# Design review: a minibinder for a Pirellulaceae cupin

A histidine, flanked by a glutamate and a serine in a loop, is the landmark of this site on a cupin domain-containing protein from Pirellulaceae. The site also takes in neighbouring loops and strands that mix aliphatic and basic side chains. All structures and binding outcomes here are computed, and none of the binders has been made or tested.

Target sequence: MNLGNTSEDVISISTTGEWPDAVRSEVLLKSDRLRVVRIVMAAGACLKEHSAPGDLLVQCCQGKVAFSLGQKLHTLEPGQLIFVPDRLAHAVEAIENAQLLLTIALDS

Starting binder, 94 residues: MKVHTVWIEATDKETGKTILFPLTIEYDEETQKAIFILQKLSPEPNGSGESSLEIPATKEEAGKIYKEIADEIVEENKDNFEVEVLGNPLDFLN

Folding the sequences together gives this model.
Amino acid sequence: MNLGNTSEDVISISTTGEWPDAVRSEVLLKSDRLRVVRIVMAAGACLKEHSAPGDLLVQCCQGKVAFSLGQKLHTLEPGQLIFVPDRLAHAVEAIENAQLLLTIALDS
Amino acid sequence: MKVHTVWIEATDKETGKTILFPLTIEYDEETQKAIFILQKLSPEPNGSGESSLEIPATKEEAGKIYKEIADEIVEENKDNFEVEVLGNPLDFLN
Repeated sequence: MNLGNTSEDVISISTTGEWPDAVRSEVLLKSDRLRVVRIVMAAGACLKEHSAPGDLLVQCCQGKVAFSLGQKLHTLEPGQLIFVPDRLAHAVEAIENAQLLLTIALDS
Repeated sequence: MKVHTVWIEATDKETGKTILFPLTIEYDEETQKAIFILQKLSPEPNGSGESSLEIPATKEEAGKIYKEIADEIVEENKDNFEVEVLGNPLDFLN
């Protein structure tokens, strides 16, 4: 039984309360071609430079993050989203306690 | 400097919860050094962690070690988790 990962259920992306020491991830949706992932970051926490396993949308749902992509540095605030092509390296630092929603388009 | 990431997807066999965390190689062809970075991203507040390993290696050696590290992580966790690697460590060589 896949609790919280079924493609037929409404997925809540809002969360409250508890903040990790650094970074927490949770896969909210898993299908052959998609992953939807919540990332929760304490202020000052980092996801060091990495790439995604597919085209990536990063949405800021709460808080504020610095998002490094190539030579550009962006700030993401709630209601903002950035597209990251497959294999393009990026890094994220939480400016304040933040929650992000990642949507990853996998190549199968 | 070349950066490549594969993602460890681990589904807890008891709870069904799934986490995703990156295993990244940074490779410097001029110095022939590889840095392997694992950043565990836990569903629990205090479960996060980072580890890294820096080694001298040719690009081909680094790719083999990268694959071995990914395989070892899968093996170490398979008792408690269904584990999948998203991406292929050997694509680092392309």

In the starting model, the binder's first strand meets target His50, Ser51 and Pro53 through Thr5 and Trp7. Its second and third strands reach target Val23, Ser25 and Val27, while binder glutamates pair with target Lys30, Arg35 and Lys48. Each variant is built on and compared with the reference, meaning the best design at that point.

## 1. E9N and L20I

Following E9N and L20I, the complex with the target is predicted to be less stable. Glu9, on the binder's first strand, forms salt bridges with target Lys30 and Arg35, whereas the shorter, neutral Asn9 offers only a hydrogen bond to Arg35. On the second strand, Ile20 keeps the leucine's backbone hydrogen bond to target Ser25 and its contact with Val27, and also reaches Val37.

Lost charge pairing is a plausible cause, but the effects of the two edits cannot be separated. Neither is kept.

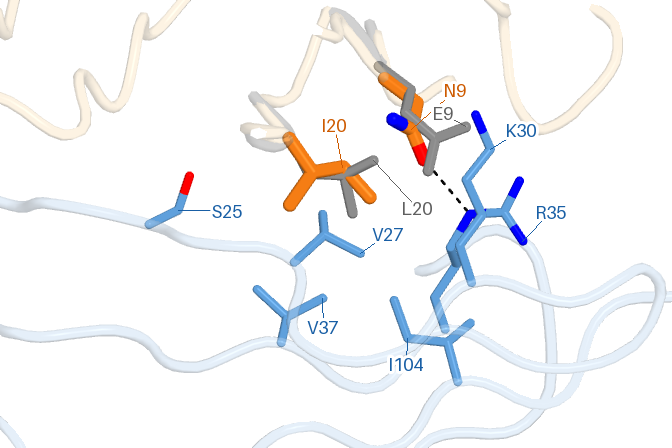
E9N and L20I, with old side chains in gray, new ones in orange, and target residues including Ser25, Val27, Lys30, Arg35 and Val37 in blue. Only one of the repeated predictions is pictured each time, with dashes for its possible hydrogen bonds; the text goes by what most predictions agree on, which may be fewer bonds.

## 2. G16M

After G16M, the binder likely binds as before, according to the model. Neither glycine nor methionine at this second-strand position makes lasting contact with the target. Elsewhere, binder Glu84 loses its salt bridge to target Lys30, and binder Glu26 no longer sits near the like charge of target Glu49, changes that may offset each other. The reference keeps Gly16.

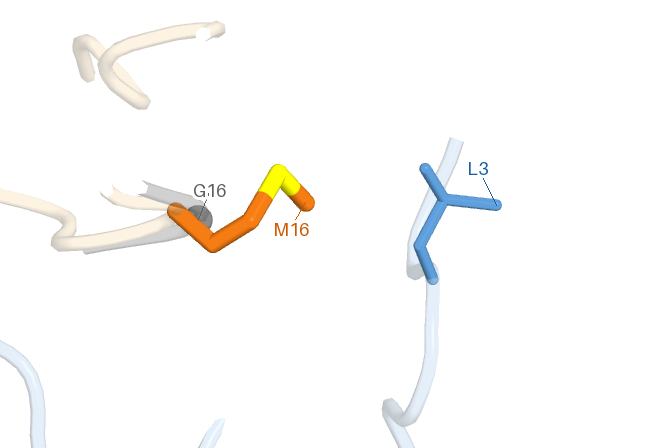
G16M, shown with target Leu3.

## 3. L41V

L41V is expected to weaken binding. Leu41, on the binder's third strand, rests against target Val23, Ser25 and Leu47, and its backbone hydrogen-bonds to Ser25. Valine touches only Arg24 and Ser25, without that bond. Being shorter and branched closer to the backbone, it probably cannot reach the nonpolar surface that leucine covers. Leu41 stays.

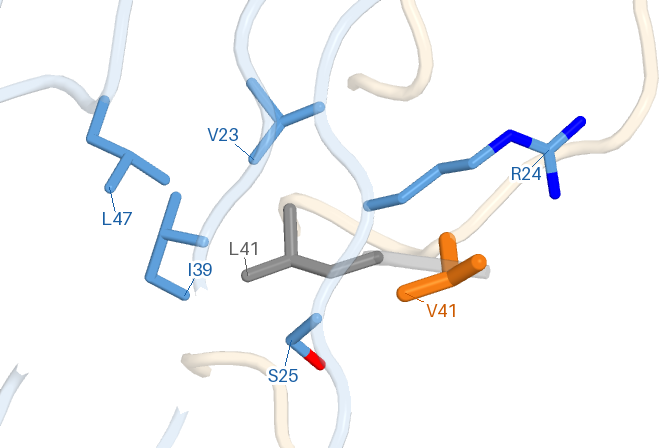
L41V among target Val23, Arg24, Ser25, Ile39 and Leu47.

## 4. P43K

Following P43K, the modelled complex is about equally stable. Pro43, in a binder loop, only grazes target Arg24 and Ser25, and the lysine finds no regular partner. Binder Leu41 gains contact with Arg24, to no evident benefit. The proline appears to contribute little at the interface, and the edit is not carried forward.

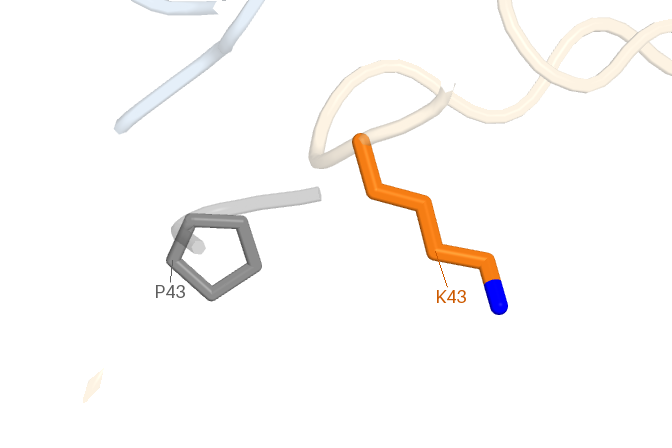
P43K, with the old binder laid onto the new pose and no target residue near enough to draw.

## 5. N46E

After N46E, the binder is predicted to bind more loosely. Asn46, in the same loop, brushes target Asp21, while the glutamate holds no contact. Binder Leu41 gains target Arg24 and the Glu26 approach to target Glu49 disappears, but binder Val3 leaves target Ala89 and binder Glu84 loses its bridge to Lys30.

A new negative charge near Asp21 may be repelled and unsettle the fit more widely. The reference is unchanged.

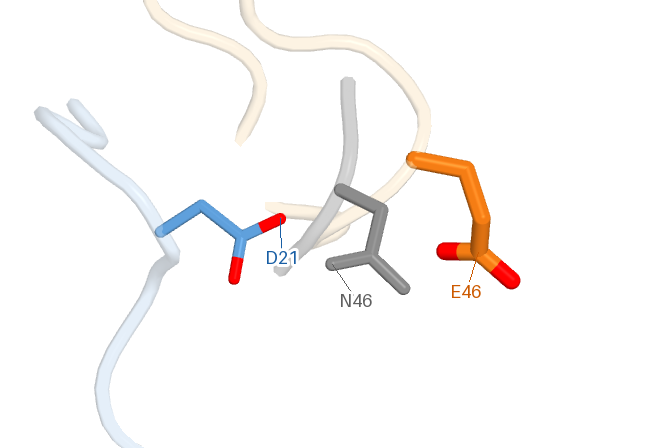
N46E beside target Asp21.

## 6. E44K

E44K is expected to leave binding about as it is. Binder Glu44, another loop residue, has only a glancing contact with target Arg24, which the lysine gives up. Reversing a charge near an arginine can be costly, but here there is no established salt bridge to break, which may explain the tolerance. The edit is not adopted.

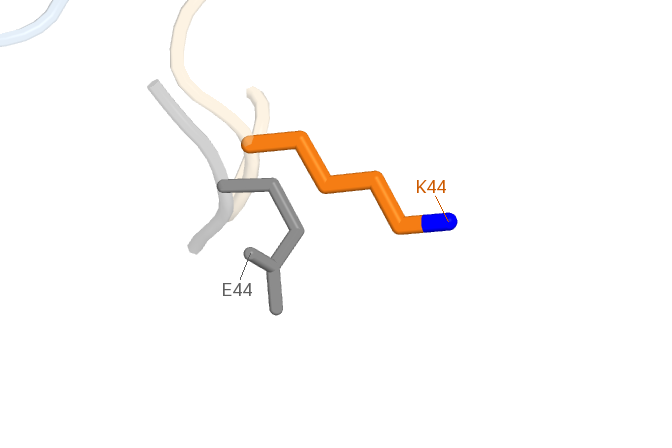
E44K, with no target residue close enough to be shown.

## 7. T5S

Following T5S, the complex is computed to be more stable. Thr5, on the binder's first strand, lies against target His50 and Ser51 and hydrogen-bonds to Ser51 through both backbone and side chain. Serine preserves those bonds while giving up the His50 contact.

Nearby, binder Trp7 gains contact with target Ala52, Pro22 with His50, and Gln39 with Lys48. Binder Gln39 loses its bond to the target Cys46 backbone, and binder Leu86 eases away from Pro53. Removing the methyl group while retaining the hydroxyl may let the strand settle better against the histidine loop. This variant becomes the reference.

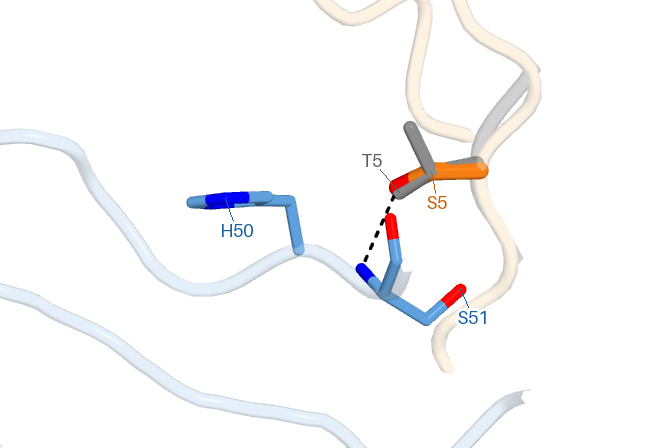
T5S next to target His50 and Ser51.

## 8. S5Q and G87V

After S5Q and G87V, the binder is predicted to bind far more loosely. Binder Gln5 touches target His50 and still bonds to the Ser51 backbone, but the bond from its own backbone to Ser51 is gone. In a binder loop, Val87 presses on target Pro53, which glycine only skims. Binder Val3 loses target Glu49 and Ala89, and Leu20 its bond to Ser25, although binder Ser42 and Pro45 gain contacts with Ser25 and Glu18, respectively.

Both edits add bulk against the same target loop, so crowding is a reasonable inference, though either could be responsible. Both are dropped.

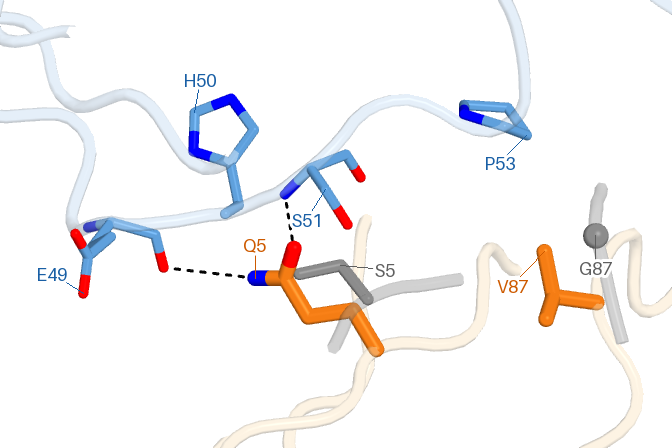
S5Q and G87V along target Glu49, His50, Ser51 and Pro53.

## 9. Q39L and N88S

Together, Q39L and N88S are expected to improve binding. Gln39, on the binder's third strand, leans on target Lys48 and hydrogen-bonds to its backbone, while leucine makes only light contact with Lys48 and His50. Binder loop position 88 stays clear of the target with either side chain.

Farther off, binder Thr11 and Thr18 gain hydrogen bonds to target Lys30 as Glu9 loses its bridge there. Binder Leu20 reaches target Val37, and Trp7 leaves His50. The local contacts do not explain the gain, and neither edit can be credited alone. Both enter the reference.

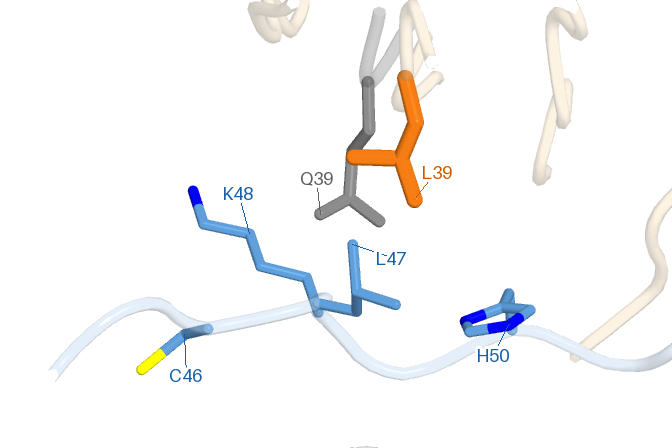
Q39L near target Cys46, Leu47, Lys48 and His50.

## 10. V3I

Following V3I, the predicted stability of the complex is about the same. Val3, on the binder's first strand, contacts target Ala89, and isoleucine extends that contact to Glu49. Binder Glu9 regains target Lys30, but Thr18 loses it, and binder Leu86 parts from Arg35. Extra hydrocarbon beside a charged residue probably offers little. Val3 remains.

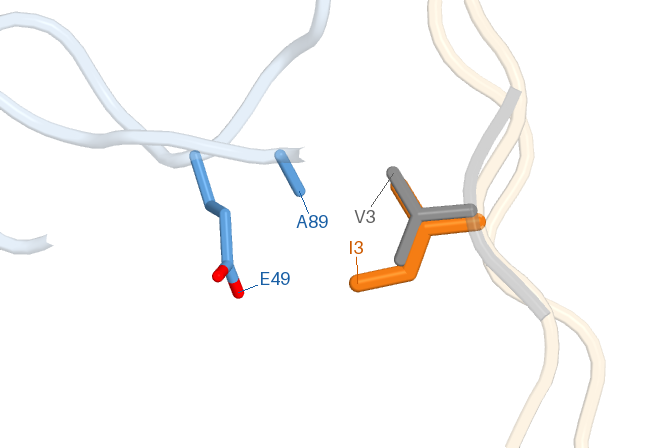
V3I with target Glu49 and Ala89.

## 11. L41Q and E44K

After L41Q and E44K, the model suggests a looser hold on the target. Binder Gln41 replaces the leucine's backbone hydrogen bond to target Ser25 with side-chain bonds to that residue, and binder Ser42 loses its backbone pairing there. Lys44 gives up faint contacts with target Val23 and Arg24. Binder Thr11 and Thr18 release target Lys30 as Glu9 takes it up, while Thr18 and Leu20 gain backbone bonds to Val27 and Ser25, respectively.

Because E44K alone is neutral on an earlier reference, suspicion falls on L41Q, whose amide may not repay the cost of leaving water. Neither edit is retained.

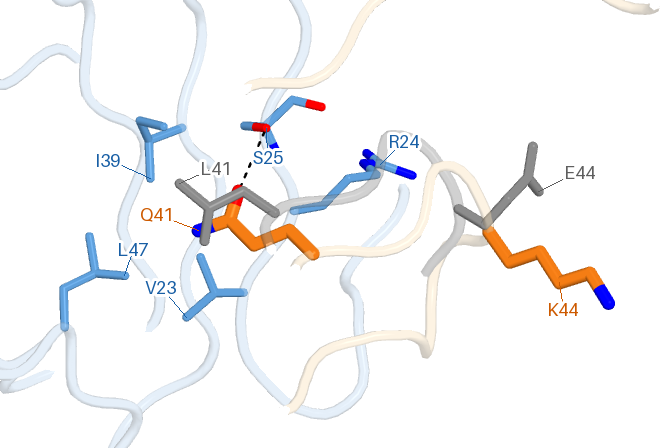
L41Q and E44K with target Val23, Arg24, Ser25, Ile39 and Leu47.

## 12. L20R and L86F

L20R with L86F is expected to weaken binding greatly. In the reference, binder Leu20 covers target Val27 and Val37, and Leu86, on the fifth strand, sits against target Arg35, Pro53 and Leu106. The variant cannot be placed reliably on the target, so its contacts are unknown.

Arginine would bring charge onto a nonpolar patch, and phenylalanine may be too large for the space leucine fills. Either or both could account for the result, and the leucines stay.

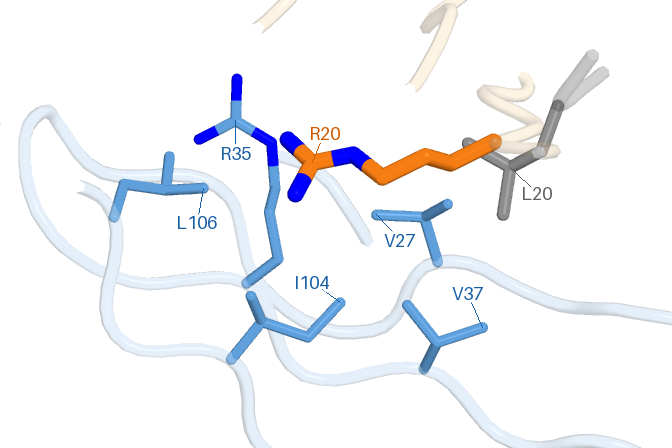
L20R, with the variant laid onto the earlier design's pose beside target Val27, Arg35, Val37, Ile104 and Leu106.

## 13. L90E

Following L90E, the complex is modelled as about equally stable. Position 90, in the binder's second helix, has no persistent target contact as leucine or as glutamate, which probably explains why so large a chemical change matters so little. The reference stands.

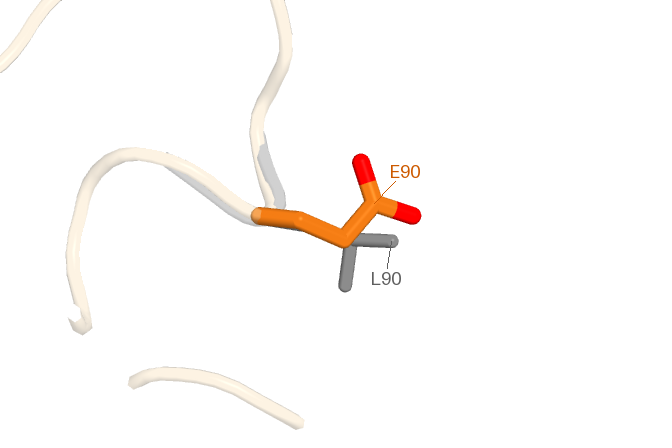
L90E, with no target residue within drawing distance.

## 14. L41N

After L41N, looser binding is predicted. Binder Asn41 touches target Val23 but lacks the leucine's backbone bond to Ser25, and the binder shifts on the target. Binder Ser42 also loses Ser25, and Thr11 and Thr18 lose Lys30. New contacts from binder Val3, Trp7 and Glu9 to target His50, Leu56 and Lys30 apparently do not compensate.

Taken with the valine and glutamine variants, this suggests that position 41 needs both the reach and the nonpolar character of leucine. The edit is set aside.

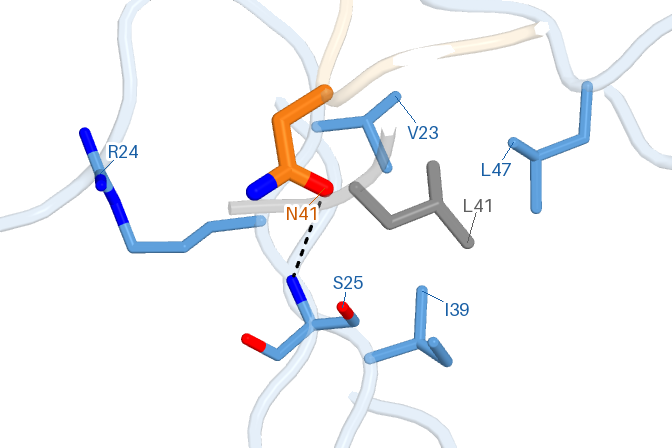
L41N among target Val23, Arg24, Ser25, Ile39 and Leu47.

## 15. P22I

P22I is expected to improve binding. Pro22, on the binder's second strand, has no sustained target contact in this reference, whereas isoleucine rests against target His50. Binder Leu41 regains target Val23, although Leu20 loses Val27 and Val37, and binder Ser48 loses its packing against Val23.

Isoleucine offers a nonpolar surface to the histidine ring and generally suits a strand better than proline, which lacks a backbone NH. Either feature may contribute. P22I joins the reference.

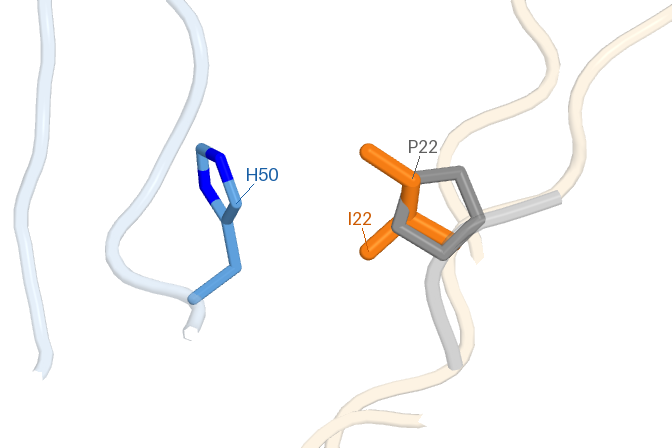
P22I beside target His50.

## 16. T18Y

Following T18Y, the computed complex is less stable. Thr18, on the binder's second strand, contacts target Val27 and hydrogen-bonds to Lys30, and tyrosine keeps only the Val27 contact. Binder Thr11 also loses Lys30 and Leu86 leaves Arg35, while binder Glu84 gains a bridge to Lys30. The aromatic ring probably carries its hydroxyl too far out to stand in for threonine's. Thr18 is retained.

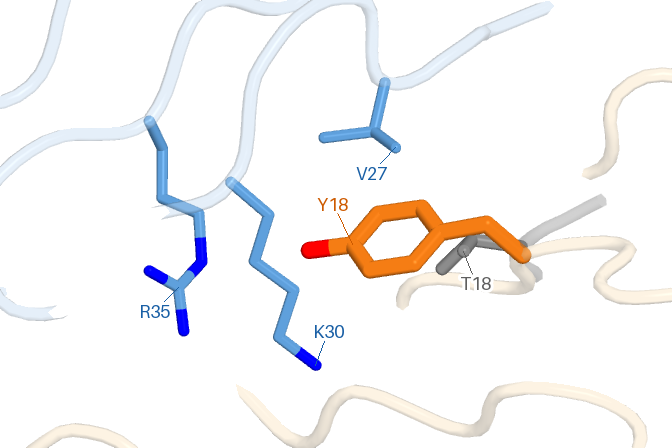
T18Y with target Val27, Lys30 and Arg35.

## The resulting design

The best design overall is variant 15, which carries T5S, P22I, Q39L and N88S. It is predicted to bind far better than the starting binder, and its interface is modelled with confidence.

Final sequence: MKVHSVWIEATDKETGKTILFILTIEYDEETQKAIFILLKLSPEPNGSGESSLEIPATKEEAGKIYKEIADEIVEENKDNFEVEVLGSPLDFLN

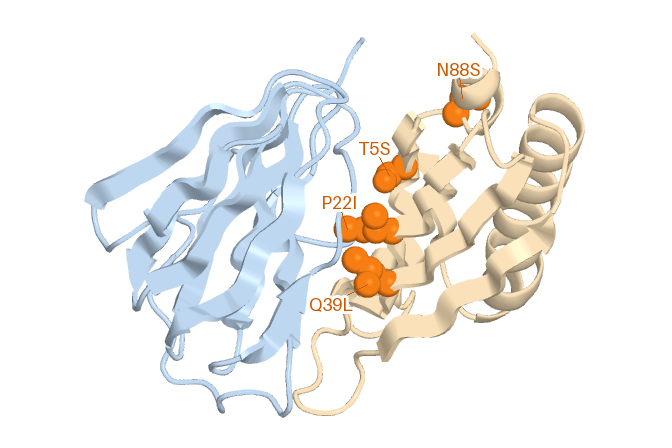
The whole final complex, with the target in pale blue, the binder in pale orange, and side chains that differ from the start as orange spheres.

## What this target wants

At the target's His50 loop, the predictions favor a small hydroxyl side chain at binder position 5, bonded to Ser51, and isoleucine at 22 against the histidine. Binder Trp7, never varied, covers target Ala52, Pro53 and Ile104. Binder Leu39 ends up against target Leu47, though its benefit is seen only together with N88S.

Along the target strand from Val23 to Lys30, they favor leucine at binder position 41 and a short hydrogen-bonding residue, threonine, at 18. Around target Arg35, they support keeping the acidic Glu9 and aliphatic Leu86 of the binder, although that evidence comes from paired edits. The edits tried at binder positions 3, 16, 43, 44 and 90 make little predicted difference.

The predictions argue against a shorter or polar residue at binder position 41, an acid at 46 near target Asp21, and a large aromatic at 18. The combinations most to be avoided are added bulk at both 5 and 87, and arginine at 20 with phenylalanine at 86.